The target is a class I SAM-dependent methyltransferase from Membranihabitans.

Target sequence: MLLPLFLGCKGNPLESDQQQLSSEDSNQLYDHISFYESEQRHIWQKPNYVIELFGNNLENKVIADIGASTGYFTFHSLPKVKKMIAVDIDSTMVAYMKSKVTELPKDLQEKVDIRLTQPGTSALKPGEVDGALLVSTYPYIENKASFLSQIKTALKPDGKLIFIEFKNADFPNGPPDNERIEYQKLIQDLTDAGFSTQLDTSSLTYQYIVLGSIRQ

Starting minibinder sequence: MYFYLDLSGLNAKHAFFIRLMFRAMLSSVLYYQGGGSYEEFQRYMKRLNKIFNRYLNRSDISDEQRERLKKAFEKAKEQIEKFARKLERRR

Backbone model:
Amino acid sequence: MLLPLFLGCKGNPLESDQQQLSSEDSNQLYDHISFYESEQRHIWQKPNYVIELFGNNLENKVIADIGASTGYFTFHSLPKVKKMIAVDIDSTMVAYMKSKVTELPKDLQEKVDIRLTQPGTSALKPGEVDGALLVSTYPYIENKASFLSQIKTALKPDGKLIFIEFKNADFPNGPPDNERIEYQKLIQDLTDAGFSTQLDTSSLTYQYIVLGSIRQ
Amino acid sequence: MYFYLDLSGLNAKHAFFIRLMFRAMLSSVLYYQGGGSYEEFQRYMKRLNKIFNRYLNRSDISDEQRERLKKAFEKAKEQIEKFARKLERRR
């Protein structure tokens, strides 16, 4: 998963490059880039609002960030929650997040788990999480029904599932239609998987939110 | 229509760097689109340009990779700035 923010990519990086993601100098530059991204992004992404949708007493909650990419939500949420589990299929993103973890205070390092997974696989254990967050991730999930079943098994009985996706008409340079999902399709998939849903199309400037709860 | 990155011929480290730079540029232009200050958008773009120049000064970048990095960054930046100009005209 190269890019959650509307990139078509032409060509692959050279396959023969065996240099790893980070050297010490590269980490400083990556940190500067991530800082500037975060300063601008939080204004339209509202990450505090988003994480608080998982409910009260976040310090007792284990939350999965699925398709975590650079770890924007994972690292922002980490001081507020019991534990974050960040999952991605992109080994470059996983390596970057792991390098960021080593820069955290030790008490925060113990609250984060970074997992590389395969397409269509959640990498979560049964009953492991109080919530799961998918931001710009669901259109790329292989075997969506199977994936939702895995997430349902991983959620505790009162667990919540939150999807955040861009609204189709609000962004003139948004992703191609095949890299977006309309909330009606997402809600249908969740309902078929046994979730009750709530839709919010107004709290975020560019995105809708679908919240899923296990149906009684 | 959507933004486009050409990462052809870049090694994985350099491709990752360009992807991070573009994510930050996207964040900034979405800030501007949402009613943010054009001056602040331009300030962040200028800072990102300085980071790019520091990256290019690395001694471990081949001449070929340096040229590919320049092209990729300039094309990415051009797309962001073109979008920002469209937003400016709406005001």

All complexes described here are computed models, so every binding outcome is a prediction rather than a measurement.

The first trial is M1L+A12V+A15F+R58S. The binder's Met1 and Ala12 only graze the target, while Ala15 rests on target Pro13 and Arg58 hydrogen-bonds to target Ser26. Engineered into the starting design, these mutations are predicted to loosen binding greatly. Leu1 forms backbone hydrogen bonds with target Pro4 and Phe6, but the Ser26 bond disappears and binder Phe16 leaves target Tyr30. The repositioning may cost more than the new contacts return.

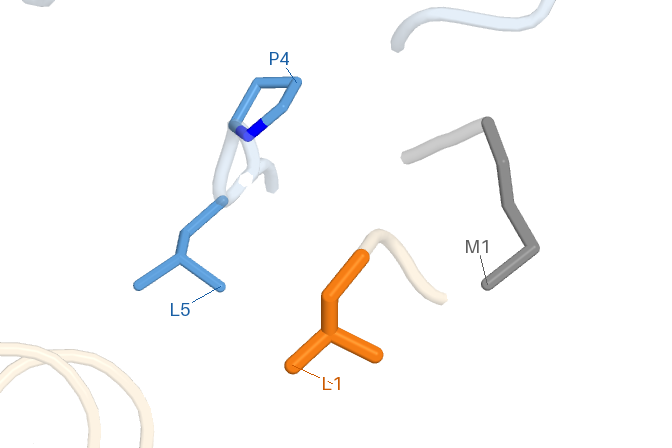
M1L is shown with the old side chain in gray, the new one in orange, and target Pro4 and Leu5 in blue. Only one of the repeated predictions is pictured each time, with dashes for its possible hydrogen bonds; the discussion ignores those that don't recur across predictions.

Trial 2 applies Q33H+G34A to the starting design. Gln33 lies against target Phe171 and Tyr206, and the Gly34 backbone hydrogen-bonds to that tyrosine. What the pair does to predicted binding is strengthen it greatly, and it becomes the working design. The binder resettles, with His33 adding a hydrogen bond to Tyr206 and Ala34 keeping the backbone bond. Either the added bond or alanine's greater helix propensity could contribute.

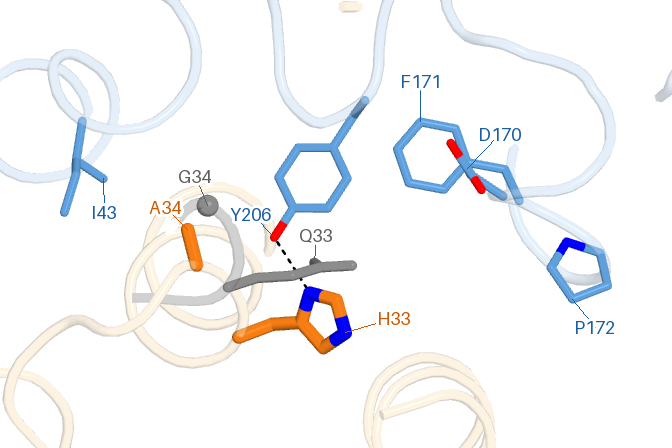
Q33H+G34A is shown with target Phe171, Pro172 and Tyr206.

Trial 3 is Y38F+Y44W+S59L+K82R. Tyr44 contacts target Tyr36 and Gln40 and hydrogen-bonds to Glu39, Ser59 meets target Gln20, and the other two make little or no contact. The substitutions sharply reduce predicted affinity and are dropped. Trp44 keeps the packing but loses the hydrogen bond, and binder Ser27 loses its bond to target Glu37. The bulky indole may displace the binder, although its effect is not isolated.

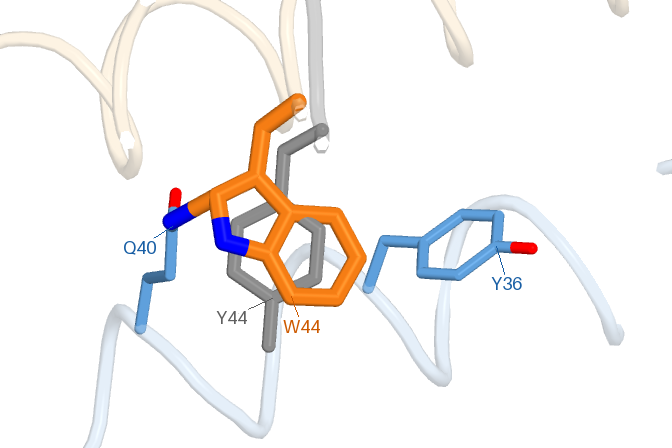
Y44W is shown with target Tyr36 and Gln40.

Trial 4, M1G+L30M+Y31A+Y44V, revisits Tyr44. Met1 touches target Phe166, Leu30 sits among target Trp44, Phe166 and Tyr206, and Tyr31 meets target Gln40 and Ile43. Engineered into the working design, the mutations tighten predicted binding and are kept. Met30, Ala31 and Val44 retain their predecessors' packing partners, while binder Ser27 and Ser28 reach target Arg41 and Gln40, respectively. Smaller side chains may let the helices seat better, and the hydrogen bond from position 44 appears dispensable.

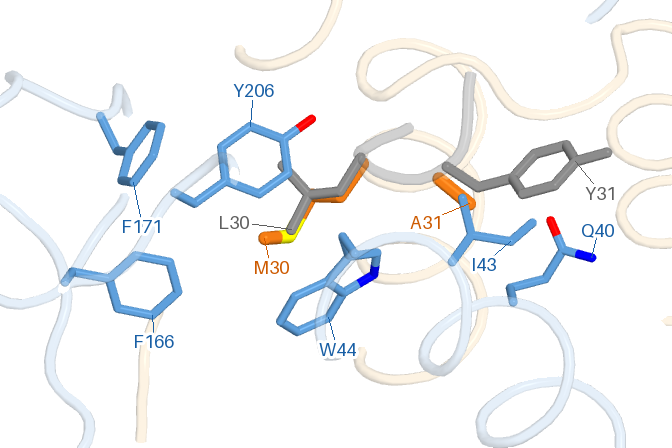
L30M+Y31A is shown with target Gln40, Ile43, Trp44, Phe166 and Tyr206.

Trial 5 is Y2N+R23Y+I51V+S59T. Arg23 forms a salt bridge with target Glu37 and hydrogen bonds with Ser69 and Thr70. Tyr2 touches target Pro175, and Ile51 lies along the target helix bearing Ile33. The substitutions are about neutral for predicted affinity and are not kept. Tyr23 gives up the polar bonds, and Val51 loses target His32 and Tyr36. Removing a positive charge near target Arg41 may partly compensate.

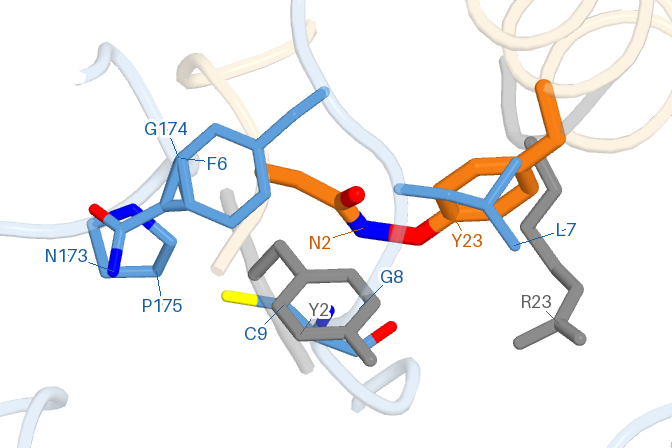
Y2N+R23Y is shown with target Phe6, Leu7, Asn173 and Pro175.

Trial 6, L20Y+R23V+K82D, replaces Arg23 again, along with Leu20, which contacts target Tyr30 and Ile33, and Lys82, which lacks a stable partner. What the set does to modeled binding is leave it much as it is, so the working design stands. Tyr20 hydrogen-bonds to target Ser34 and Tyr96, and Val23 meets target Leu2, Leu3 and Glu37. These gains may balance the lost arginine bonds.

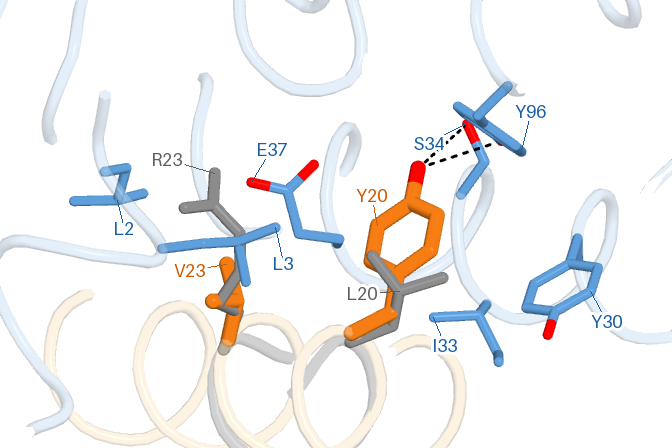
L20Y+R23V is shown with target Tyr30, Ile33, Ser34, Glu37 and Tyr96.

Trial 7 is G1L+R43Y+V44Y. Gly1 brushes target Glu179, Arg43 pairs with target Glu39, and Val44 contacts target Tyr36 and Gln40. Engineered into the working design, the mutations roughly preserve predicted binding and are set aside. Leu1 reaches target Phe171, and Tyr44 regains its hydrogen bond to Glu39 as the salt bridge vanishes, plausibly an even trade.

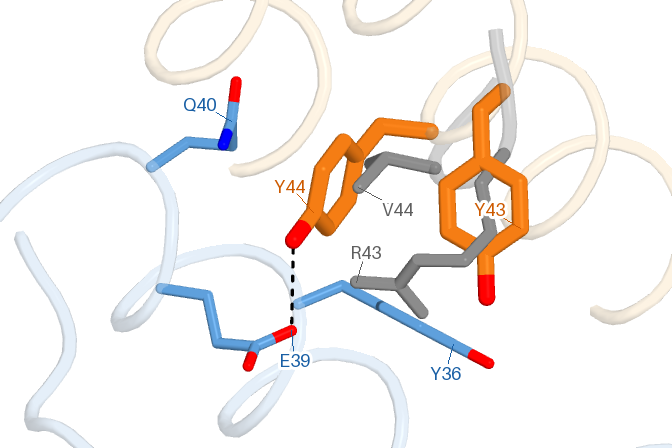
R43Y+V44Y is shown with target Tyr36, Glu39 and Gln40.

Trial 8 is R19M+F41W. Arg19 forms a salt bridge with target Asp90, and Phe41 touches target Phe6. The pair leaves computed binding about where it is and is not adopted. Trp41 finds no lasting partner, but Met19 lies against target Leu5 and Met93, so nonpolar contact may stand in for the charge pair.

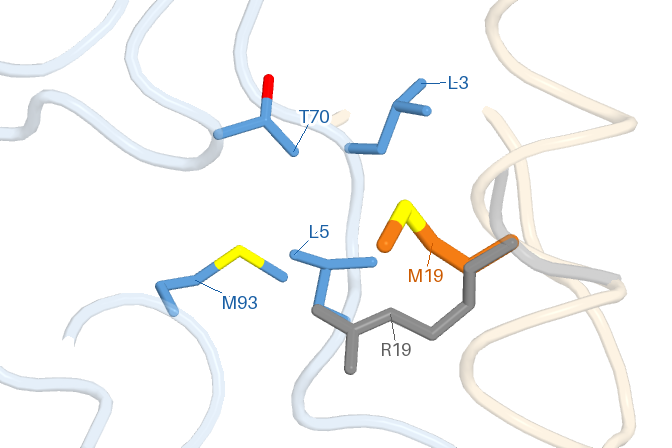
R19M is shown with target Leu5, Thr70 and Met93.

Trial 9 is Y2L+K13I+R47F+Y55L. The old residues meet target Pro175, Tyr30, Tyr36 and Leu29, respectively. The substitutions are essentially neutral for expected affinity, and the working design stays. Leu55 loses contact, but the others keep their partners, which may explain the tolerance. Position 13 bonds to Tyr30 through its backbone, which isoleucine can also supply.

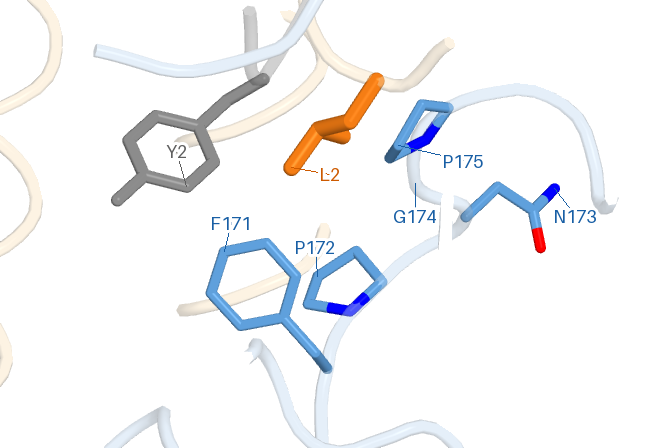
Y2L is shown with target Gly174 and Pro175.

Trial 10 is G1M+H14N+A31K. Of the old residues, only Ala31 has substantial contact, with target Gln40 and Ile43. Built into the working design, the mutations are predicted to preserve binding and are not retained. The Met1 backbone bonds to target Asn173. Lys31 keeps both of alanine's partners, perhaps through the nonpolar stem of its side chain.

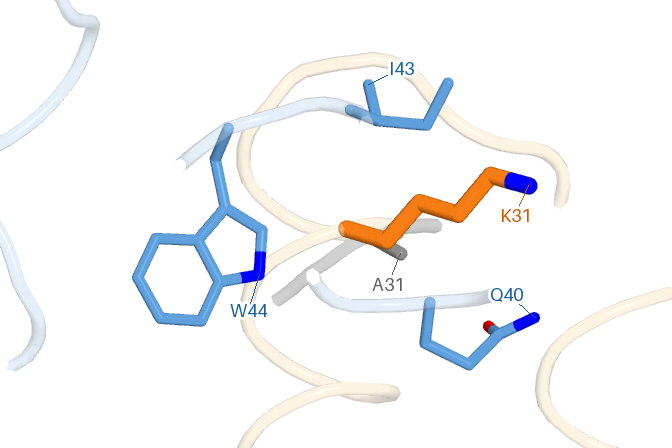
A31K is shown with target Gln40, Ile43 and Trp44.

Trial 11 is S28A+A34E. Ser28 touches target Gln40, and Ala34 touches target Thr205 and Tyr206. What the pair does to predicted binding is leave it nearly unchanged, so it is passed over. Glu34 hydrogen-bonds to Thr205, but the binder moves and sheds contacts with target Leu21, Tyr30 and Phe171, possibly canceling the gain.

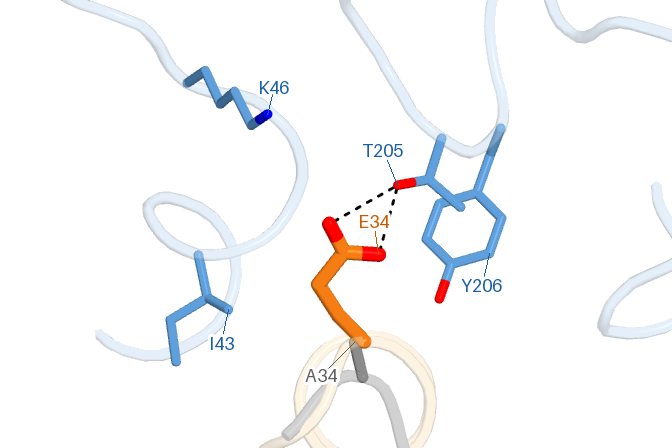
A34E is shown with target Ile43, Lys46, Thr205 and Tyr206.

Trial 12 is K13I+Y32A. The Lys13 backbone bonds to target Tyr30, whereas Tyr32 has no consistent partner. The substitutions are about neutral for modeled affinity and are left out. Ile13 now meets target Gln19, and both the Tyr30 bond and the salt bridge to target Glu39 lapse, suggesting that neither is essential.

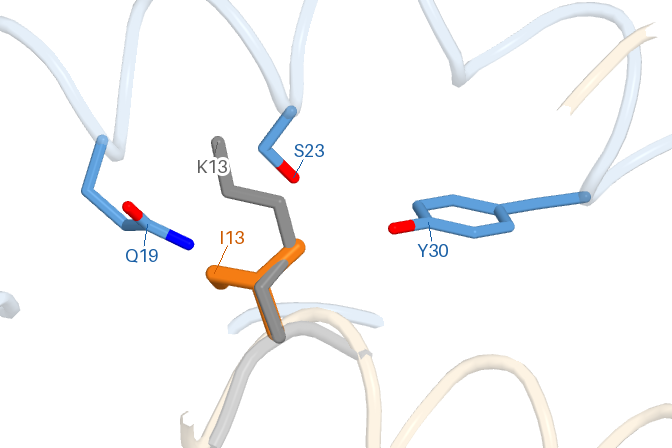
K13I is shown with target Gln19, Ser23 and Tyr30.

Trial 13 is N53F+K77G+Q79R+E88D. Asn53 rests on target Pro13, while the others, in the binder's third helix, have at most fleeting contact. Engineered into the working design, the mutations roughly preserve computed binding and are not carried forward. None of the new residues engages the target firmly, which probably explains the small effect.

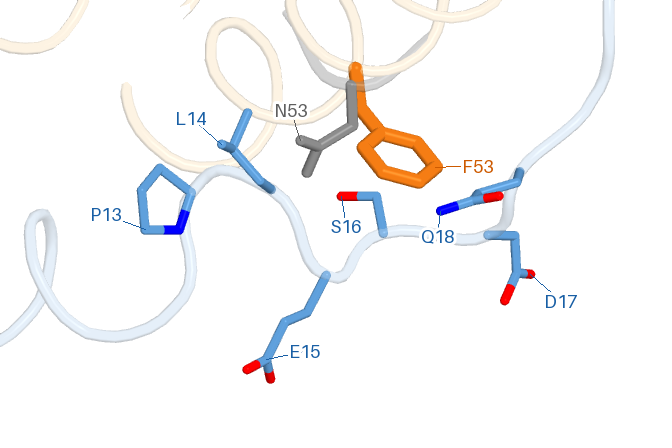
N53F is shown with target Pro13, Glu15 and Gln18.

Trial 14 is F16L+R90S. Phe16 nestles among target Tyr30, Thr92, Met93 and Tyr96, and Arg90 bonds to the backbone of target Asp170. The pair leaves predicted binding much the same, and the working design holds. Ser90 loses contact, but Leu16 keeps every partner except Met93, so a smaller hydrophobic residue seems sufficient.

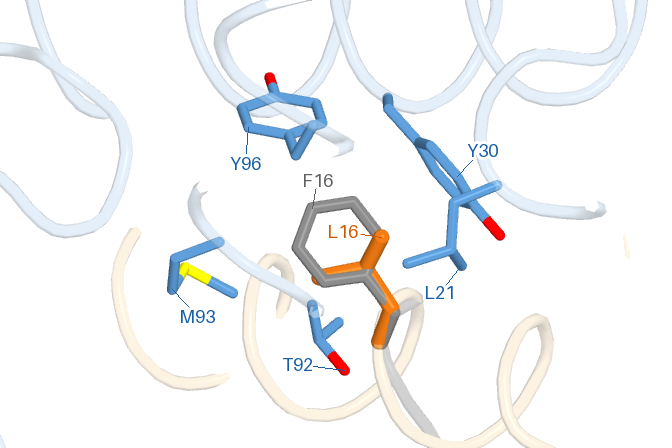
F16L is shown with target Tyr30, Thr92, Met93 and Tyr96.

Trial 15 is K13E+M21L+K77R. Lys13 has its backbone bond to target Tyr30, Met21 touches target Ile33, and Lys77 has no regular partner. The substitutions enhance predicted affinity and are kept. Glu13 and the binder's Tyr55 both hydrogen-bond to Tyr30, Leu21 stays on Ile33, and Arg77 skims target Leu7 and Cys9. Better bonding around Tyr30 is a plausible cause, though no mutation is tested alone.

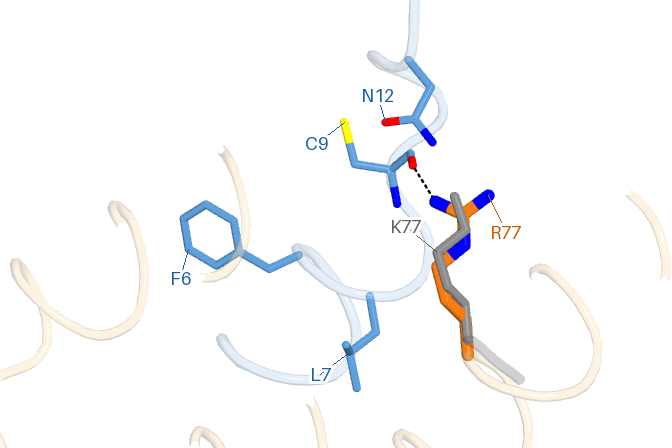
K77R is shown with target Leu7 and Cys9.

The best design combines the mutations of trials 2, 4 and 15. It is predicted to bind far better than the starting design, with a confidently modeled interface.

Final sequence: GYFYLDLSGLNAEHAFFIRLLFRAMLSSVMAYHAGGSYEEFQRVMKRLNKIFNRYLNRSDISDEQRERLKKAFEKAREQIEKFARKLERRR

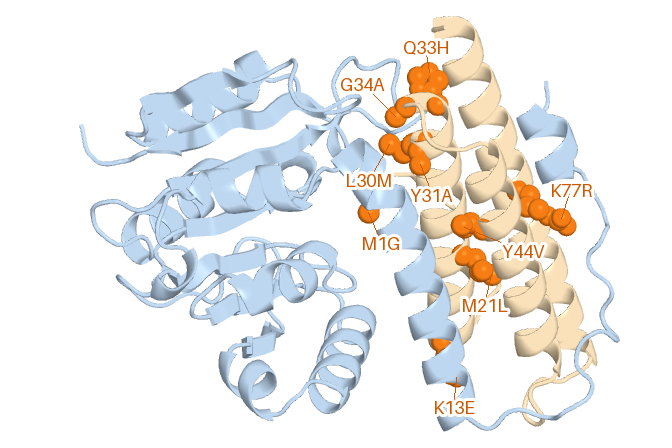
The final complex is shown with the target in pale blue, the binder in pale orange, and side chains that differ from the start as orange spheres.

Against this target, the predictions favor a binder whose first two helices cover the target's helical surface from Leu29 to Trp44. Hydrophobic side chains at binder positions 16, 17, 20, 21, 48 and 51 cover target Tyr30, Ile33 and Tyr36, and hydrogen-bonding groups at binder positions 13 and 55 appear to suit Tyr30. Near target Trp44, Phe166 and Tyr206, the favored binder combination is a flexible nonpolar residue at 30, histidine at 33 and a helix former such as alanine at 34. Small residues suffice at binder positions 31 and 44, beside target Gln40.

The predictions argue for caution with tryptophan at binder position 44 and with added bulk at 12 and 15, although each is tested only alongside other mutations. They show little gain from remodeling weakly contacting positions, or from adding one contact at the expense of another.